Side-chain replacements in a minibinder against a bacterial acetyltransferase

The binder covered a patch of short strands and glycine-rich loops toward the C-terminal end of the target, a bacterial acetyltransferase. The strands offered mostly hydrophobic side chains and a few lysines, while the loops offered exposed backbone. All structures and outcomes here came from prediction rather than measurement, and real binding may differ.

Target sequence: MTEKEKCAAGLLYDANYDKQLISERIACKDLCLEYNQLKNSDAGNRNKLIRKIIGSTKENICIEPSFWCDYGYNIEIGEDFYANHNLIILDCAKVRFGNHVFIGPNCSFYTAGHPLDAEQRNKGLEYARPITIGDNVWLGGNVVVLPGVSIGNNTVIGAGSVVTKDIPDHVVAVGNPCKVIKSIEHNHNQNI

Starting binder, 64 residues: GLRKITFDELLYYLFDKANAISSSLEELDDDDDIKYTLELTGSDGTVYTFYIGKDDEFYYREER

At the start, the binder's helix lay across target residues W138, V156, V172 and V174. Its second strand ran along the target loops bearing G160 and N176, and its later strands reached target K179 and K182. Each mutant was made from the running best and compared with it. All replacements were in the binder.

The first mutant carried L11N, and its predicted hold on the target was far looser. Binder L11, in the helix, had rested against target V172 and Q190. With asparagine there, the model could not place the binder reliably. A small amide was probably a poor substitute for a hydrophobic side chain beside a valine.

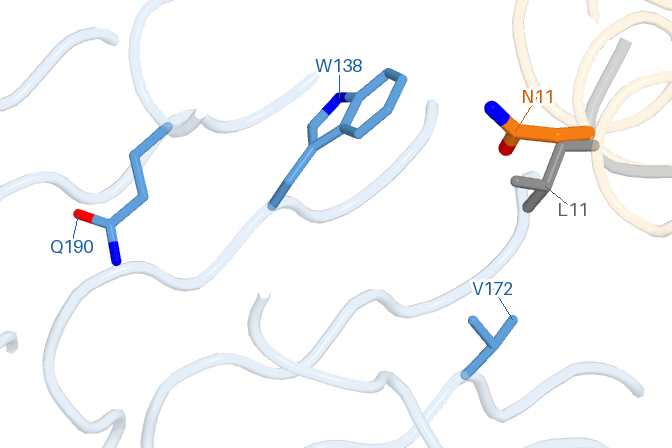
L11N is shown with target W138, V172 and Q190, with the old side chain gray, the new one orange and the target's residues blue. Each close-up shows one of several predicted models, with close polar atoms joined by dashes; the discussion ignores those that don't recur across predictions.

Incorporating D8Y+I52Y was predicted to reduce affinity sharply. Binder D8, in the helix, had hydrogen-bonded to target H188 and the backbone of N191 and touched Q190. Binder I52, in the fourth strand, had only grazed target I181. No trustworthy complex emerged. Lost polar contacts or added aromatic bulk could have been responsible, and the pairing left this open.

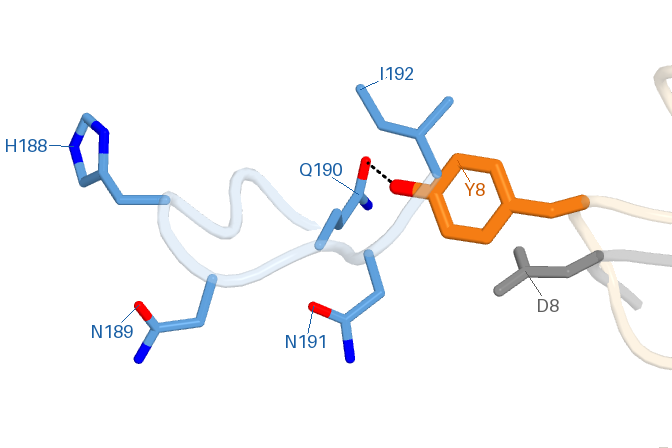
D8Y is shown with target H188, N189, Q190, N191 and I192.

Taken as a pair, S23A+F58Y appeared to favor binding in the model. Binder S23, in the second strand, had hydrogen-bonded to the backbone of target G160 and G175. Alanine gave up those bonds but kept the backbone-to-backbone pairing with G160 and N176, so the hydroxyl seemed dispensable. In the fifth strand, F58 had leaned on target K182, whereas tyrosine only brushed I181 and K182. Binder Y36 gained contact with target I181, binder D56 formed a salt bridge with K182, and binder L11 left V172. Neither replacement could be credited alone, and both were carried forward.

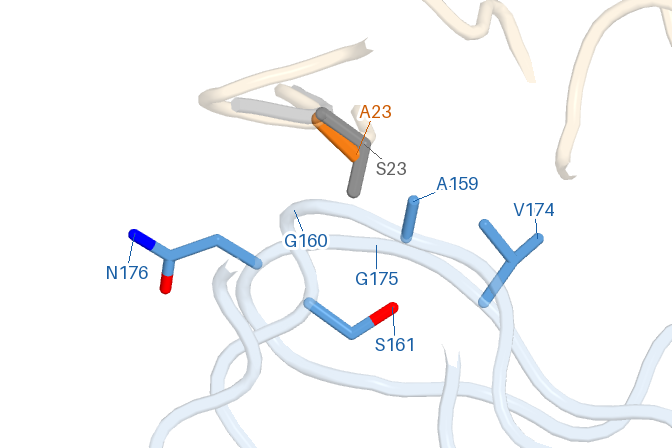
S23A is shown with target A159, G160, S161, V174, G175 and N176.

With F7Y+L25Y in place, predicted binding was much weaker than for the running best. Binder F7, in the helix, had sat against target V172, I181 and K182. Binder L25, in the second strand, had touched target G175 and K179 and paired its backbone with N176. The mutant's placement was too uncertain to read contacts from. A hydroxyl near hydrophobic residues or a large ring against the loop might each have interfered.

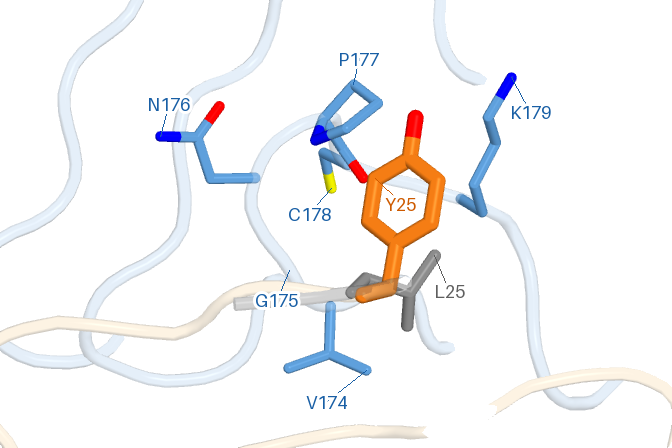
L25Y is shown with target V174, G175, N176, P177, C178 and K179, with the mutant laid onto the earlier design's pose.

Y36W was tried next, and binding dropped, per the model. Binder Y36, in the third strand, had lain against target K179 and I181, and tryptophan kept only I181. The larger ring may have fitted less well along the lysine's aliphatic stem. A new backbone hydrogen bond between binder L14 and target A159 evidently did not compensate.

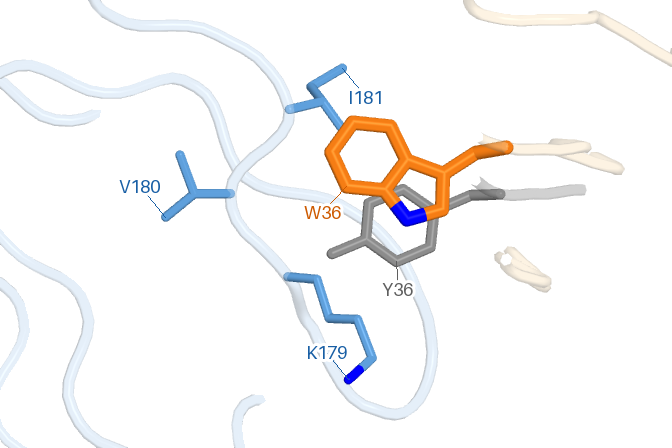
Y36W is shown with target K179, V180 and I181.

For the F15M mutant, predicted binding improved. Binder F15, in the helix, had contacted target W138, G140, V156, I157 and G158. Methionine kept W138, V156 and I157 and let go of the glycines. Binder L14 gained a backbone hydrogen bond with target A159, binder L25 reached I181, and binder E27 formed a salt bridge with K179, which binder Y36 no longer touched. A flexible hydrophobic chain may have let the helix settle better than a rigid ring did. F15M joined the running best.

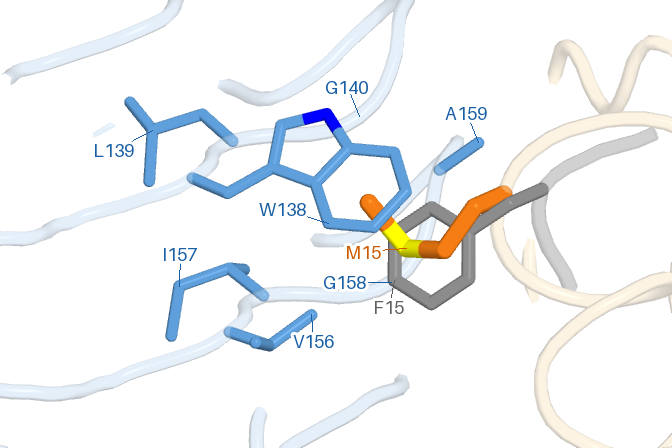
F15M is shown with target W138, L139, G140, V156, I157, G158 and A159.

The next replacement was F7Q, and the modelled hold on the target became far looser. Phenylalanine had contacted target V172 and K182, but glutamine reached only K182. This suggested that the helix needed a nonpolar surface to cover the valine.

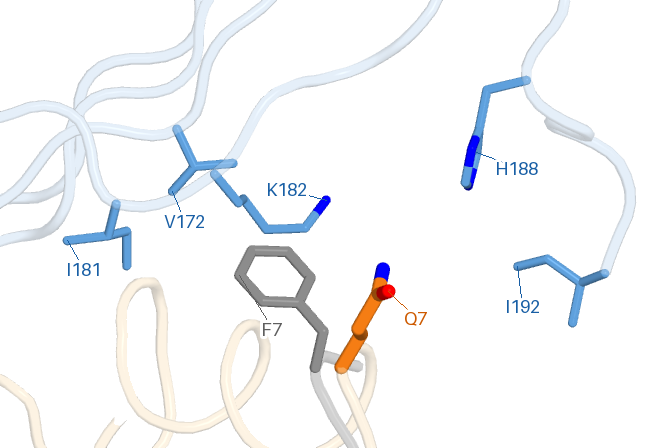
F7Q is shown with target V172, I181, K182, H188 and I192.

Incorporating D56I was expected to reduce affinity. Binder D56, in a loop, had formed the salt bridge with target K182, and isoleucine made no lasting contact. Binder F7 gained target I181 and binder Y36 regained K179, while the L25 contact with I181 and the E27 salt bridge with K179 disappeared. This mutant alone could not distinguish the loss of charge from the arrival of a branched hydrophobic residue.

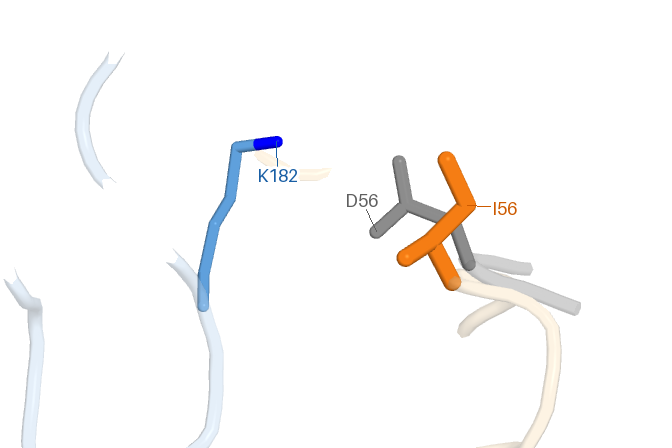
D56I is shown with target K182.

Taken on its own, D56S appeared binding-neutral in the model, and the running best kept D56. Serine also gave up the salt bridge with target K182. The surrounding contacts shifted as they had with isoleucine, and binder A23 additionally touched target G175. The salt bridge therefore seemed dispensable. Isoleucine more likely suffered because it suited this loop less well than a small polar residue.

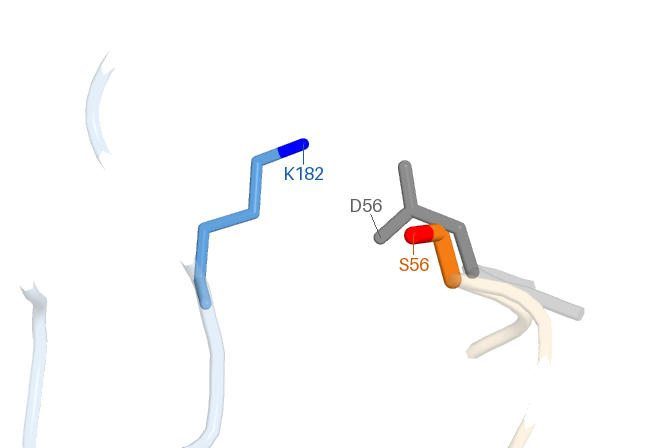
D56S is shown with target K182.

With L38F in place, computed binding was much weaker than for the running best. Binder L38, in the third strand, had sat against target V174, which phenylalanine hardly reached. Binder L25 and Y36 both lost target I181, and binder E27 lost its salt bridge with K179. The ring probably could not occupy the leucine's space and disturbed the neighboring contacts.

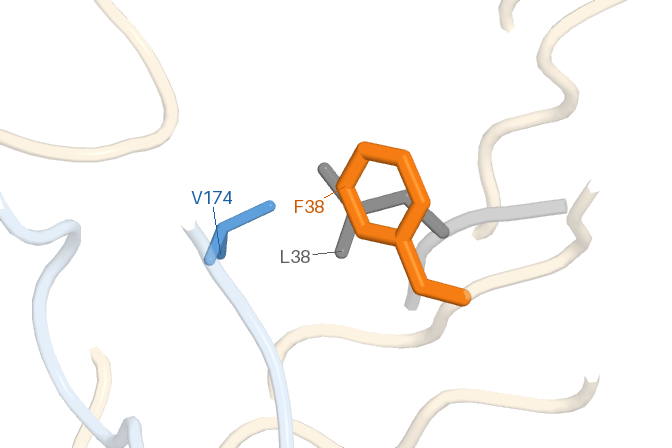
L38F is shown with target V174.

F7Y was then tried alone, and binding fell steeply, per the model. Tyrosine contacted target V172 and K182 just as phenylalanine had, so the contacts did not explain the loss. Together with F7Q, it suggested that this position tolerated polar groups poorly. It also showed that F7Y could have accounted for the F7Y+L25Y result, leaving L25Y unjudged.

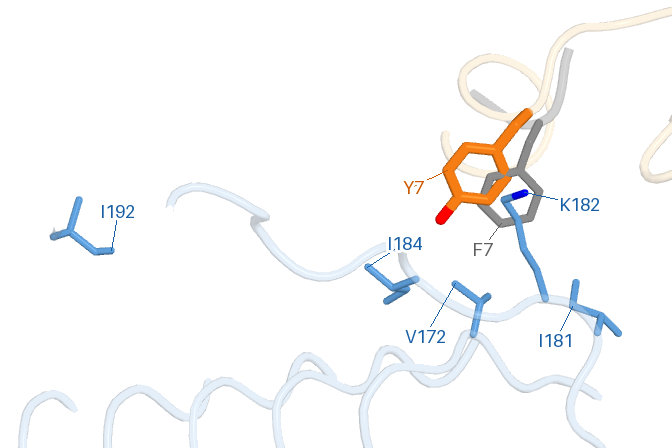
F7Y is shown with target V172, I181, K182, I184 and I192.

For the L40M mutant, binding to the target was predicted to improve. Binder L40, in the third strand, had made no consistent contact, whereas methionine reached target A159. Its longer, unbranched chain plausibly spanned a gap that leucine could not. Binder L25 recovered its contact with target G175 and its backbone bond with N176 while leaving I181. Binder Y36 regained K179, and the E27 salt bridge was lost. L40M was carried forward.

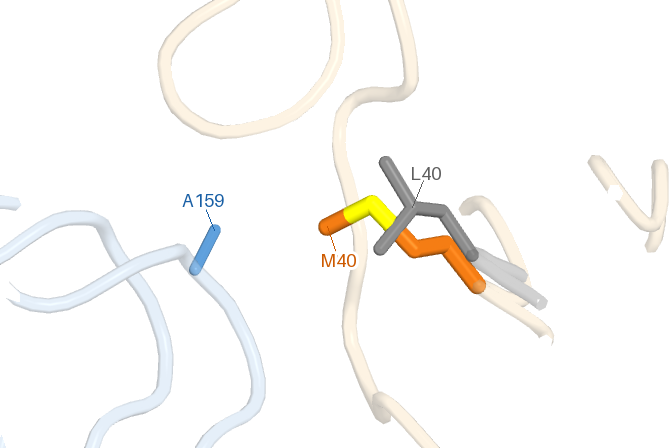
L40M is shown with target A159.

The next mutant carried A20V+Y36F, and its predicted hold on the target was looser. At binder loop position 20, valine kept alanine's backbone hydrogen bond to target N142 and its contact with A159. At position 36, phenylalanine kept tyrosine's contacts with target K179 and I181. The unchanged contacts offered no explanation, and neither replacement could be singled out.

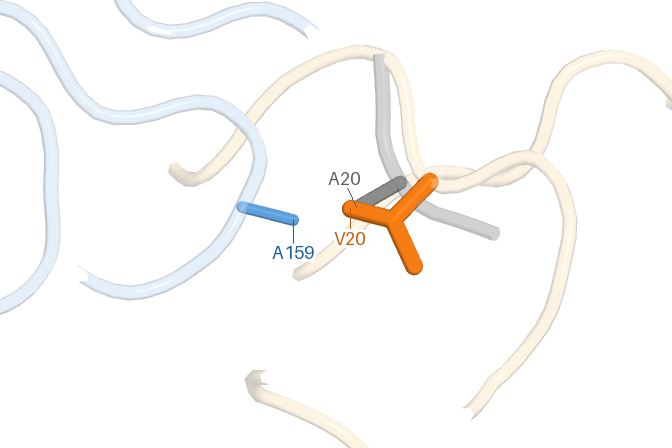
A20V is shown with target A159.

Incorporating K17F was predicted to reduce affinity greatly. Binder K17, in the loop after the helix, had no persistent target contact, and phenylalanine only skimmed target A159. Binder L25 lost its contact with target G175 and its backbone bond with N176. The ring may have shifted the binder enough to loosen the strand pairing.

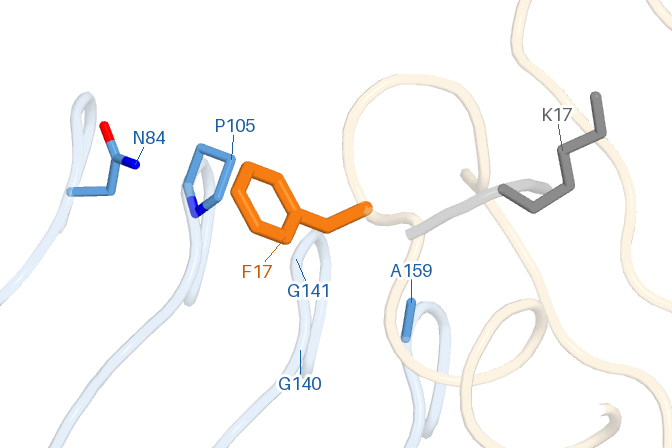
K17F is shown with target N84, P105, G140, G141 and A159, with the old binder laid onto the new pose.

By itself, A18T appeared neutral for predicted binding and was not kept. Neither alanine nor threonine at this binder loop position engaged the target, which probably explained why the modest change was tolerated.

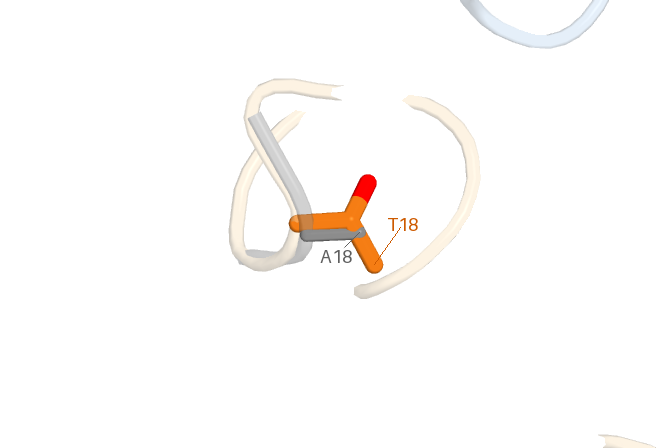
A18T is shown, with no target residue close enough to be drawn.

With A20Q+M40W in place, modelled binding was far weaker than for the running best. Binder A20 and M40 had both touched target A159, and the backbone of A20 had bonded to N142. The model found no dependable arrangement for the mutant. Enlarging both residues may have crowded the space around A159, though either could have been enough.

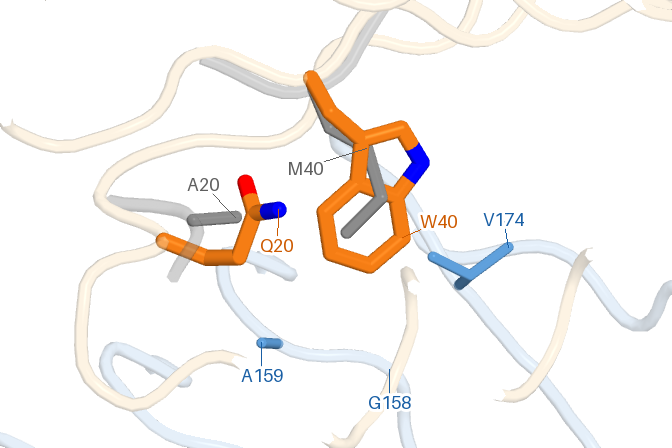
A20Q+M40W is shown with target G158, A159 and V174.

A23R+L38H was tried, and binding dropped sharply, per the model. Binder A23 had nestled against target G160 while pairing its backbone with G160 and N176, and binder L38 had covered target V174. The mutant could not be docked with any certainty. Arginine may have been too large for the close backbone approach, and histidine too polar or ill-shaped for the valine, but their effects were not separable.

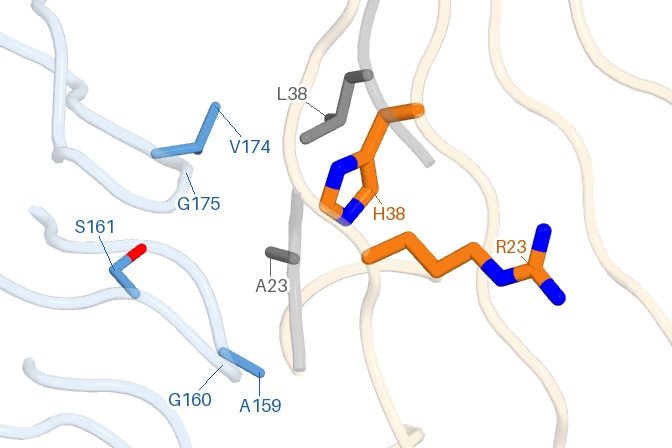
A23R+L38H is shown with target A159, G160, S161, V174 and G175.

For the L38M mutant, predicted binding deteriorated. Methionine still touched target V174, as leucine had, but binder M40 lost target A159. The loss was milder than with phenylalanine. Both results suggested that leucine's particular shape mattered here, beyond its hydrophobicity.

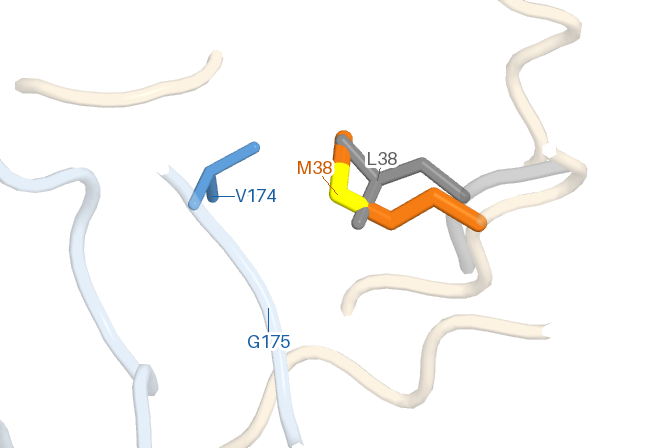
L38M is shown with target V174 and G175.

The best design overall carried F15M+S23A+L40M+F58Y. It was predicted to bind far better than the starting binder, and its interface was modelled with confidence.

Final binder: GLRKITFDELLYYLMDKANAISASLEELDDDDDIKYTLEMTGSDGTVYTFYIGKDDEYYYREER

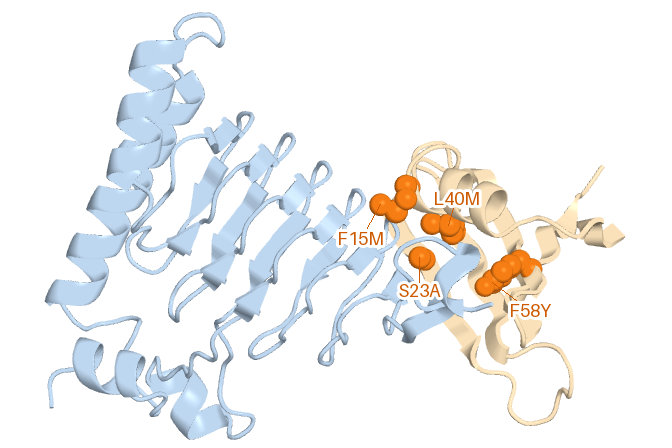
The whole final complex is shown with the target pale blue, the binder pale orange and the side chains that differ from the start as orange spheres.

The predictions favored a binder that covered the target's hydrophobic strands with well-fitted side chains and met its loops through backbone hydrogen bonds. On the helix, they favored phenylalanine at position 7 against target V172, I181 and K182, and methionine at 15 against W138, V156 and I157. On the third strand, they favored leucine at 38 over target V174, methionine at 40 reaching A159, and tyrosine rather than tryptophan at 36 along K179 and I181. The backbone bonds ran from binder L14 to target A159, A20 to N142, A23 to G160 and N176, and L25 to N176. Small residues at 20 and 23 were compatible with that close approach, although these positions were only ever changed alongside others.

The predictions disfavored polar groups at binder positions 7 and 11, phenylalanine at 17 or 38, methionine at 38, and isoleucine at 56, where aspartate and serine served about equally. Overall, nonpolar fit appeared to matter more than added bulk or salt bridges to the target's lysines.